Scientist: The target is the sulfur carrier protein ThiS from a Gemmatimonadota bacterium: MGECIVNGKARPLGSPVALLSLLSDLGLESRWALIELNGEPVDRASYDSTMIQDGDRLEIATPMAGG

The starting antibody Fv, numbered sequentially along each chain, is: VH: QVQLVQSGAEVKKPGSSVKVSCKASGGTFRKVPTGWVRQAPGQGLEWVGSVISGYGEVNYARKFQGRVTITADKSSNIAYMELTSLRFEDTAVYYCARRLAGVDYGEVLRIGNGYDVWGQGTTVTVSS VL: QSALTQPPSASGSPGQSVTISCTGTYNDVGREGYFSWYQQHAGKVPKLMIFEDSKRPSGVPDRFSGSKSGNTASLTVSGLQAEDEADYYCSSIIEGSYNTVFGGGTKLTVL

The two are predicted to dock like this:
Amino acid sequence: MGECIVNGKARPLGSPVALLSLLSDLGLESRWALIELNGEPVDRASYDSTMIQDGDRLEIATPMAGG
Amino acid sequence: QVQLVQSGAEVKKPGSSVKVSCKASGGTFRKVPTGWVRQAPGQGLEWVGSVISGYGEVNYARKFQGRVTITADKSSNIAYMELTSLRFEDTAVYYCARRLAGVDYGEVLRIGNGYDVWGQGTTVTVSS
Amino acid sequence: QSALTQPPSASGSPGQSVTISCTGTYNDVGREGYFSWYQQHAGKVPKLMIFEDSKRPSGVPDRFSGSKSGNTASLTVSGLQAEDEADYYCSSIIEGSYNTVFGGGTKLTVL
Repeated sequence: MGECIVNGKARPLGSPVALLSLLSDLGLESRWALIELNGEPVDRASYDSTMIQDGDRLEIATPMAGG
Repeated sequence: QVQLVQSGAEVKKPGSSVKVSCKASGGTFRKVPTGWVRQAPGQGLEWVGSVISGYGEVNYARKFQGRVTITADKSSNIAYMELTSLRFEDTAVYYCARRLAGVDYGEVLRIGNGYDVWGQGTTVTVSS
Repeated sequence: QSALTQPPSASGSPGQSVTISCTGTYNDVGREGYFSWYQQHAGKVPKLMIFEDSKRPSGVPDRFSGSKSGNTASLTVSGLQAEDEADYYCSSIIEGSYNTVFGGGTKLTVL
């Protein structure tokens, strides 16, 4: 139905999702994940109040670590 | 091919500040760390900090917190390291270096370790 | 005192193999993080030799190999040559972070 773009790849959205839920689905720890939403860095203090909606563009990074 | 070119040597007095620049050519540095590493005469490599300008992420080694500021100018591909309250023991060669690009695992860029491109170094001498 | 401990020196004769160890201190260094290794000749910038514990960048000879067991990384230089005489630094990240640490360095002498 709707979708967002994550690192250039479309991701289906049935409804708006919490950023923290999206990070959990990707297996990422919010304390280390880096987020750019629609061209702007997201402050980590704002992660728990950020919603991802249809048409949003995300660039997500995390450290490469074993385990 | 990517190159990192640093500003020239500096001679500074104790208590002053120094700002070293690092210009990247041959690609963007927005999404990968640019790190700062120093080496005092006859000593080993010491990490000072890094910046990933596209995410506003700046990290400092604990030893330097409060005295170092690392910034980047995305439009010119230049990173900066400023060290304040200089002491004689801050005499060192200061390198900038770029970390290897991450491996994209679908929807996530994983930022790798290892600095594969190094600047030529900037000698900072703190002398009275 | 570095969070990564290396022997200060190592030596070998041409054609031999030498292994340099690098051990992380407790908890957040070296245990689950990747190691990298750098070679530095006198007066030169460091060169990346090994990343992600055991991978070689393009142009690094396969006689340089890396491995990891627990929180200890090893760099092995086989078929030792005179040009391998240099300082060698291990490096790792604090687990789950962007912070880097370097070992104190090992001076490799070729006899």

Where does it sit?

Colleague: VH CDR3 pairs backbone to backbone with the target's I60, T62 and M64. VH CDR2 covers the neighboring L34–E36 strand, while VL meets target W32 and the tail ending at G67. Every structure and outcome here is a computed prediction, not a measurement.

Scientist: The first candidate has VH K31R, VH V108N and VL Y98R. K31 forms a salt bridge with target E59, V108 contacts L26, L28 and T62, and Y98 touches W32, L34, T62 and P63. Is it expected to keep, gain or lose binding?

Colleague: Likely to lose a great deal, with no reliable pose. Polar groups may suit those largely nonpolar patches poorly.

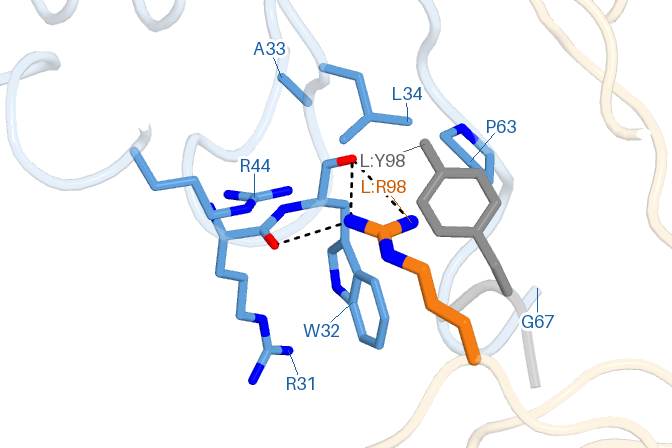
VL Y98R, old side chain gray and new orange, with target residues including W32, L34 and P63 in blue. Throughout, dashed lines are the polar contacts of just the one model drawn; the discussion ignores those that don't recur across predictions.

Scientist: Suppose someone swaps in VH Y55M and VL Y98V. Y55 lies across target L34, I35, E36, E59 and A61, and Y98 also hydrogen-bonds to W32's backbone. An upgrade?

Colleague: No, a steep predicted downgrade, without a trustworthy pose. Losing two broad rings probably leaves too much surface uncovered.

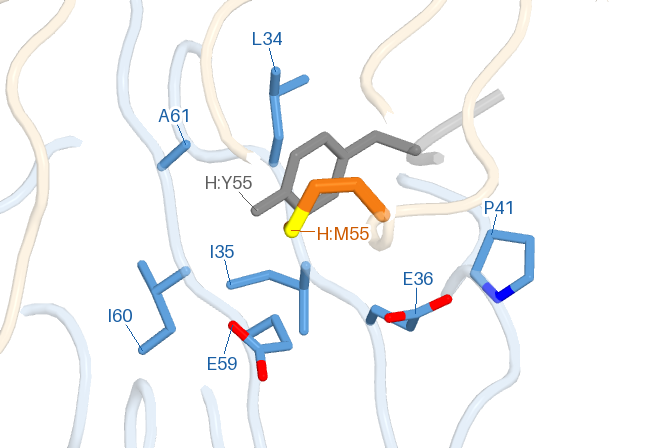
VH Y55M near target L34, E36, E59 and A61.

Scientist: Do VH E57D, VH G106S and VL G96S represent an improvement? E57 touches target L34 and pairs with R44, G106 grazes N7, and G96 grazes W32 and P63.

Colleague: No, a large predicted regression, and the pose is uncertain. Aspartate's shorter reach or the loss of flexible glycines could be responsible.

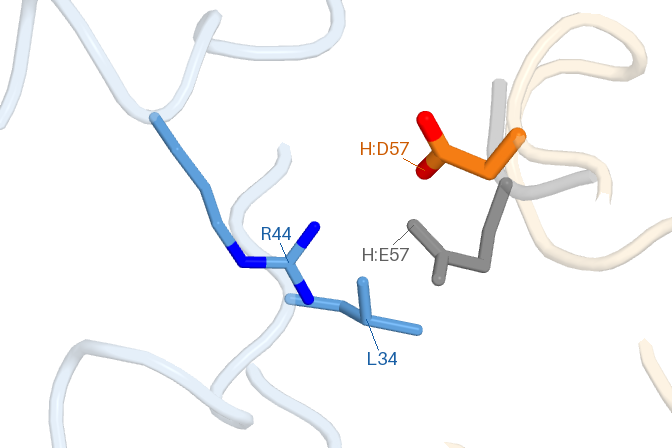
VH E57D, laid onto the earlier pose, with target L34 and R44.

Scientist: Would VH T28S and VH Y55F be worth keeping? T28 has no steady contact, and Y55 spans the target's L34 and A61 strands.

Colleague: Yes, predicted binding improves, and this becomes the working design. F55 covers the same residues, suggesting the hydroxyl is dispensable, while S28 stays off the target. VH V103 loses target M64, and the contacts don't explain the gain.

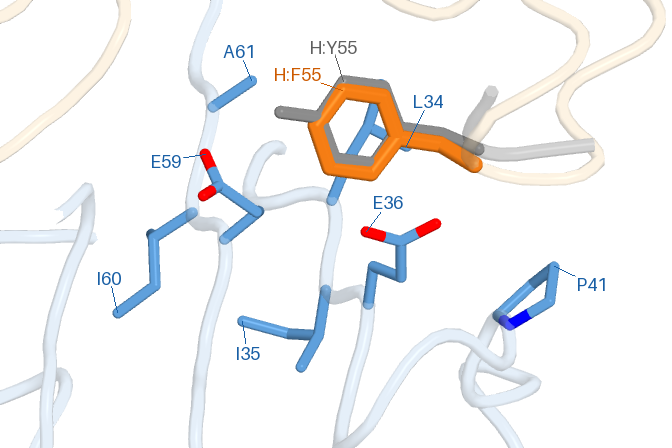
VH Y55F against target L34, I35, E36, E59 and A61.

Scientist: How would VH R30H, VH E57Q and VL S97M change the interaction? R30 and E57 form salt bridges with target E36 and R44, and S97 brushes W32 and P63.

Colleague: It likely wouldn't change, so the working design stands. Both bridges go, but Q57 retains target L34 and M97 rests on W32, P63 and A65, perhaps compensating.

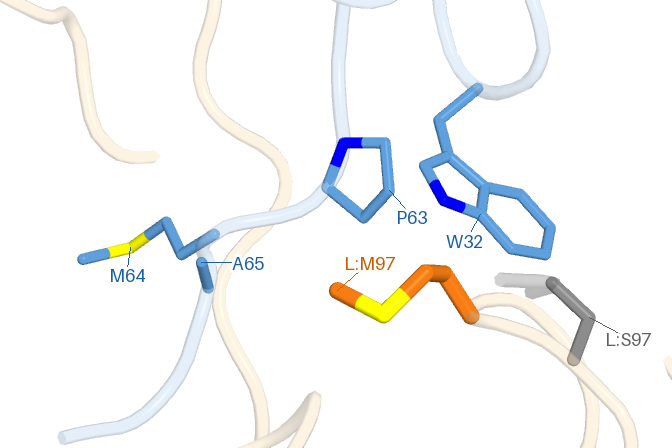
VL S97M beside target W32, P63 and A65.

Scientist: Is VH I111V with VL Y34R expected to keep, gain or lose binding? I111 touches target A61, and Y34 lines M64–G66, hydrogen-bonding to A65's backbone.

Colleague: Likely to lose it. V111 keeps its backbone bonds but no longer reaches target A61, R34 finds no steady partner, and VL E32 releases G66. The thinner packing plausibly costs binding.

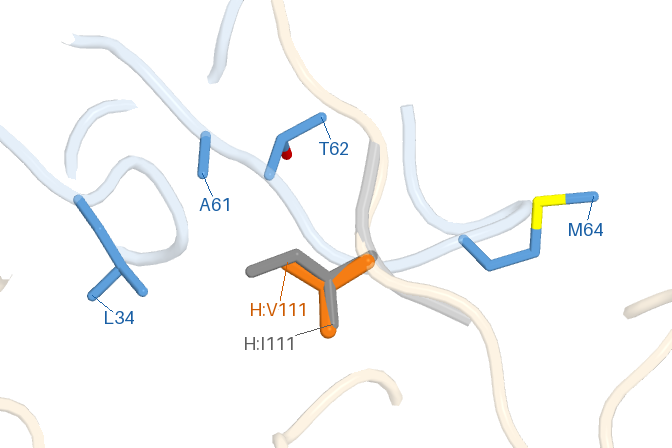
VH I111V near target A61, T62 and M64.

Scientist: Suppose we take VH E57T and VH G106P. E57 meets target L34 and R44, and G106 skims N7 and K9. An upgrade?

Colleague: No, a severe predicted downgrade, with no dependable pose. Glutamine was tolerated at VH 57, so short reach or proline's rigidity seems likelier than lost charge alone.

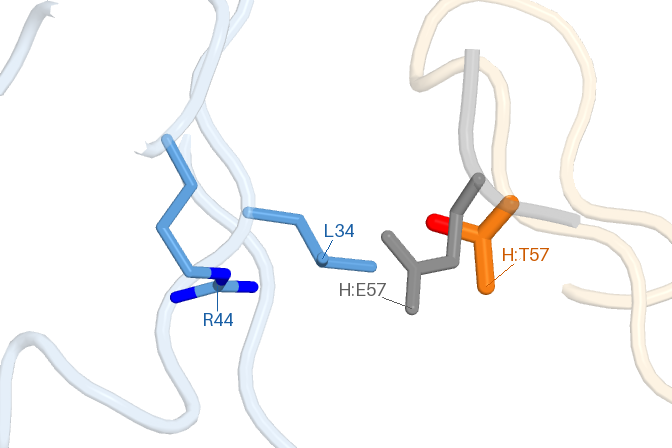
VH E57T with target L34 and R44.

Scientist: Are VL E32T and VL Y34Q an improvement? E32 bonds to target G66 through its backbone, and Y34 lies along M64–G66.

Colleague: No, predicted binding is neither better nor worse. T32 only brushes target G66, but Q34 reproduces tyrosine's packing and its bond to A65, so a ring seems optional there.

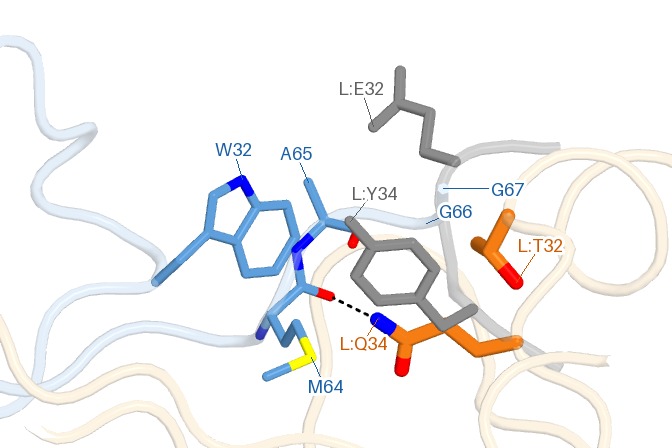
VL Y34Q and E32T along target M64, A65 and G66.

Scientist: Would VH G56Y and VH Y105K be worth adopting? The old residues lightly touch target P41 and K9, respectively.

Colleague: No, predicted binding declines. Y56 settles against target P41, but K105 has no steady contact. A new positive charge near target K9 may be unwelcome.

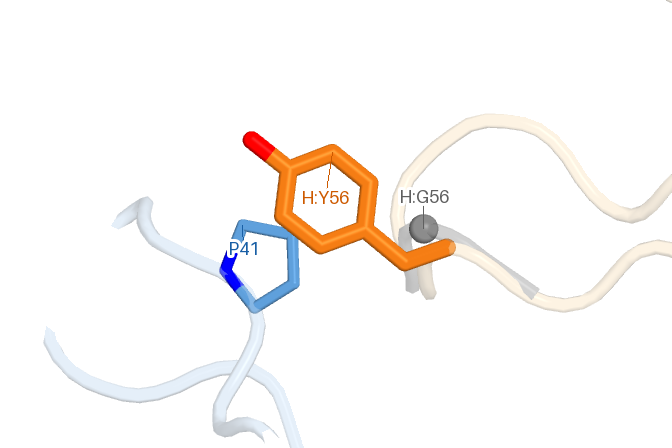
VH G56Y beside target P41.

Scientist: How would VH G106D, VH E107D and VL E32G change things? G106 skims target N7 and K9, E107 engages N7, R11 and L26, and E32 bonds to G66.

Colleague: Probably very little. D107 keeps the backbone bond to target N7 and trades the R11 salt bridge for one with K9, perhaps an even exchange. D106 and G32 make no lasting contact.

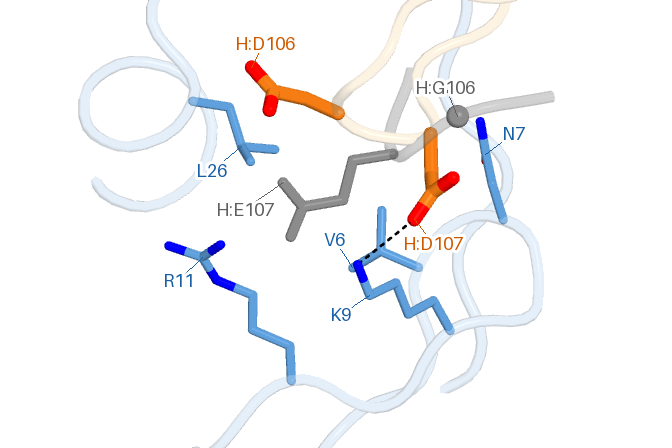
VH E107D and G106D near target N7, K9 and R11.

Scientist: Next come VH G56N, VL I93R and VL N99Y. G56 grazes target P41, and the other two lack steady contacts. Keep, gain or lose?

Colleague: Likely to gain, and all three enter the working design. N56 meets target P41, R93 meets P63, and Y99 lies against W32, which VL G96 and S97 now engage too. Enclosing that large aromatic side chain may outweigh the contacts VH loses with target E59 and N7.

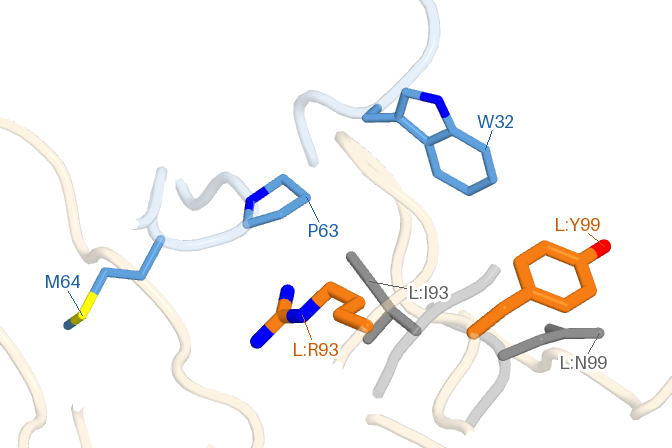
VL I93R and N99Y near target W32, P63 and M64.

Scientist: Suppose VH G102A and VL S97V go in. G102 brushes target M64, and S97 rests on W32. An upgrade?

Colleague: No, a large predicted downgrade. A102 still brushes target M64 and V97 adds P63, while backbone bonds from VL G96 to W32 and VL E32 to G66 disappear. Other contacts form, so the size of the drop is unexplained.

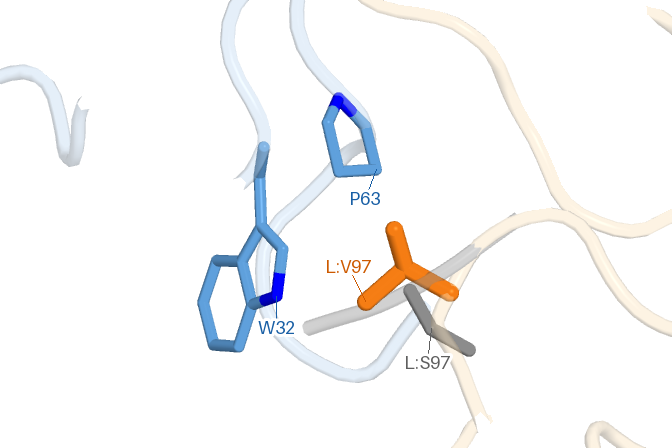
VL S97V beside target W32 and P63.

Scientist: Do VH E107F and VH R110K improve matters? E107 pairs with target R11 and touches L26, while R110 lies on T62 and M64.

Colleague: No, predicted binding is about level. F107 spreads over target V6, K9, R11 and L26, and K110 keeps only M64. Added packing may offset the lost salt bridge.

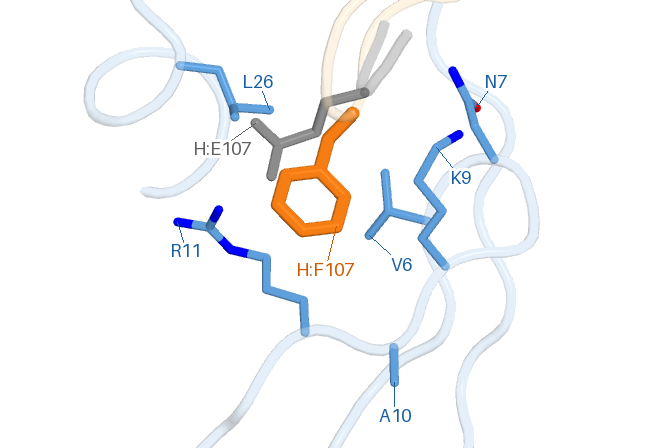
VH E107F among target V6, K9, R11 and L26.

Scientist: Would VL G96S and VL S97D be worth keeping? Both old residues engage target W32, G96 through a backbone hydrogen bond.

Colleague: No, predicted binding falls sharply. S96 touches target W32 and bonds to target R31, but D97 scarcely reaches W32, and VL Y98 and Y99 lose their packing on it. The loop's fit around the tryptophan seems disrupted.

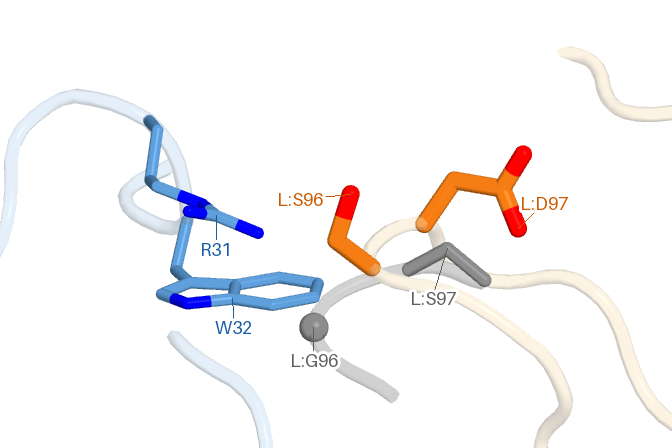
VL G96S and S97D near target R31 and W32, with the old binder laid onto the new pose.

Scientist: How would VH D104I and VH E107D change the interaction? D104 grazes target M64, and E107 contacts R11 and L26.

Colleague: They are predicted to strengthen it, and both join the working design. I104 meets target N7, D107 bonds to N7 and pairs with K9, and VH V108 picks up L26. E107D appeared in a neutral candidate earlier, which hints at a role for isoleucine, though the accompanying swaps differ.

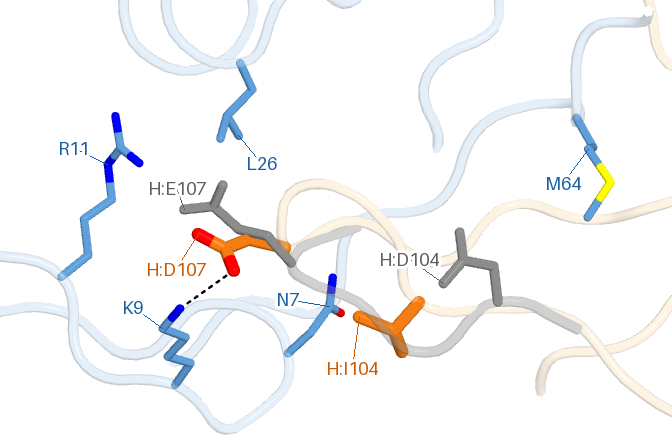
VH E107D and D104I near target N7, K9, R11 and M64.

Scientist: Would VH V103P with VL R31E keep, gain or lose binding? V103 touches target M64, and VL R31 has no steady partner.

Colleague: Likely to lose it. P103 retains target M64 and E31 stays unengaged, but VH I104 and V108 lose N7 and L26. Proline may be reshaping the loop.

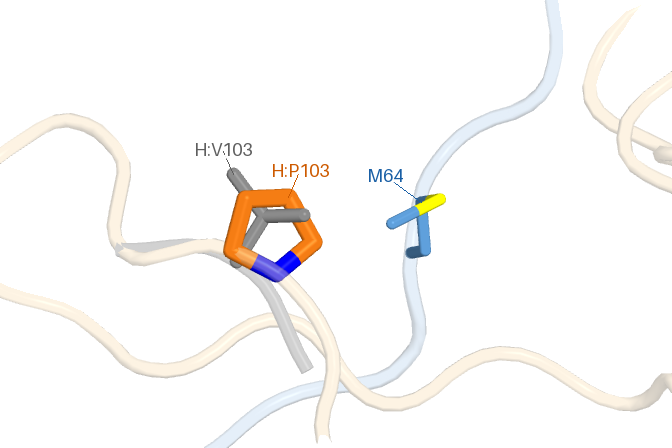
VH V103P beside target M64.

Scientist: Suppose someone tries VH R110I and VL E52F. Both old residues touch target M64, and R110 also covers T62. An upgrade?

Colleague: No, a major predicted downgrade. I110 shifts to target M64 and A65, F52 makes no steady contact, and VH V103, I104 and V108 all lose contacts. The long polar side chains may help position VH CDR3.

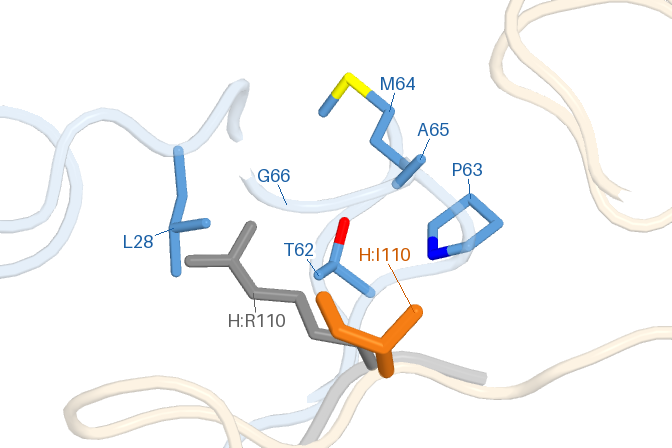
VH R110I near target T62, M64 and A65.

Scientist: Which design is best overall?

Colleague: The one carrying VH T28S, Y55F, G56N, D104I and E107D with VL I93R and N99Y. It has a confident modelled interface and far better predicted binding than the start: VH: QVQLVQSGAEVKKPGSSVKVSCKASGGSFRKVPTGWVRQAPGQGLEWVGSVISGFNEVNYARKFQGRVTITADKSSNIAYMELTSLRFEDTAVYYCARRLAGVIYGDVLRIGNGYDVWGQGTTVTVSS VL: QSALTQPPSASGSPGQSVTISCTGTYNDVGREGYFSWYQQHAGKVPKLMIFEDSKRPSGVPDRFSGSKSGNTASLTVSGLQAEDEADYYCSSRIEGSYYTVFGGGTKLTVL

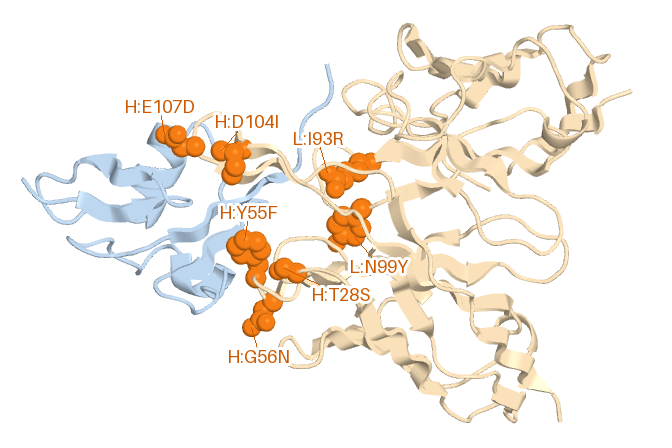
The final complex, target pale blue and binder pale orange, with changed side chains as orange spheres.

Scientist: So what does this target want?

Colleague: The predictions favor VH L109 and I111 pairing with the target's backbone at I60, T62 and M64, with nonpolar VH V108 against L26 and L28. They favor aromatic rings at VH 55, over target L34 and A61, and at VL 98 and 99, around W32. VH 57 and 110 seem to suit long polar side chains, and VL 34 accepts tyrosine or glutamine. Isoleucine at VH 104 with aspartate at 107 fits target N7 and K9.

They disfavor candidates that shorten VH 57, put proline in VH CDR3, replace VL G96 or Y98, or place valine or aspartate at VL 97. Since the swaps always come in groups, each single-position preference remains an inference.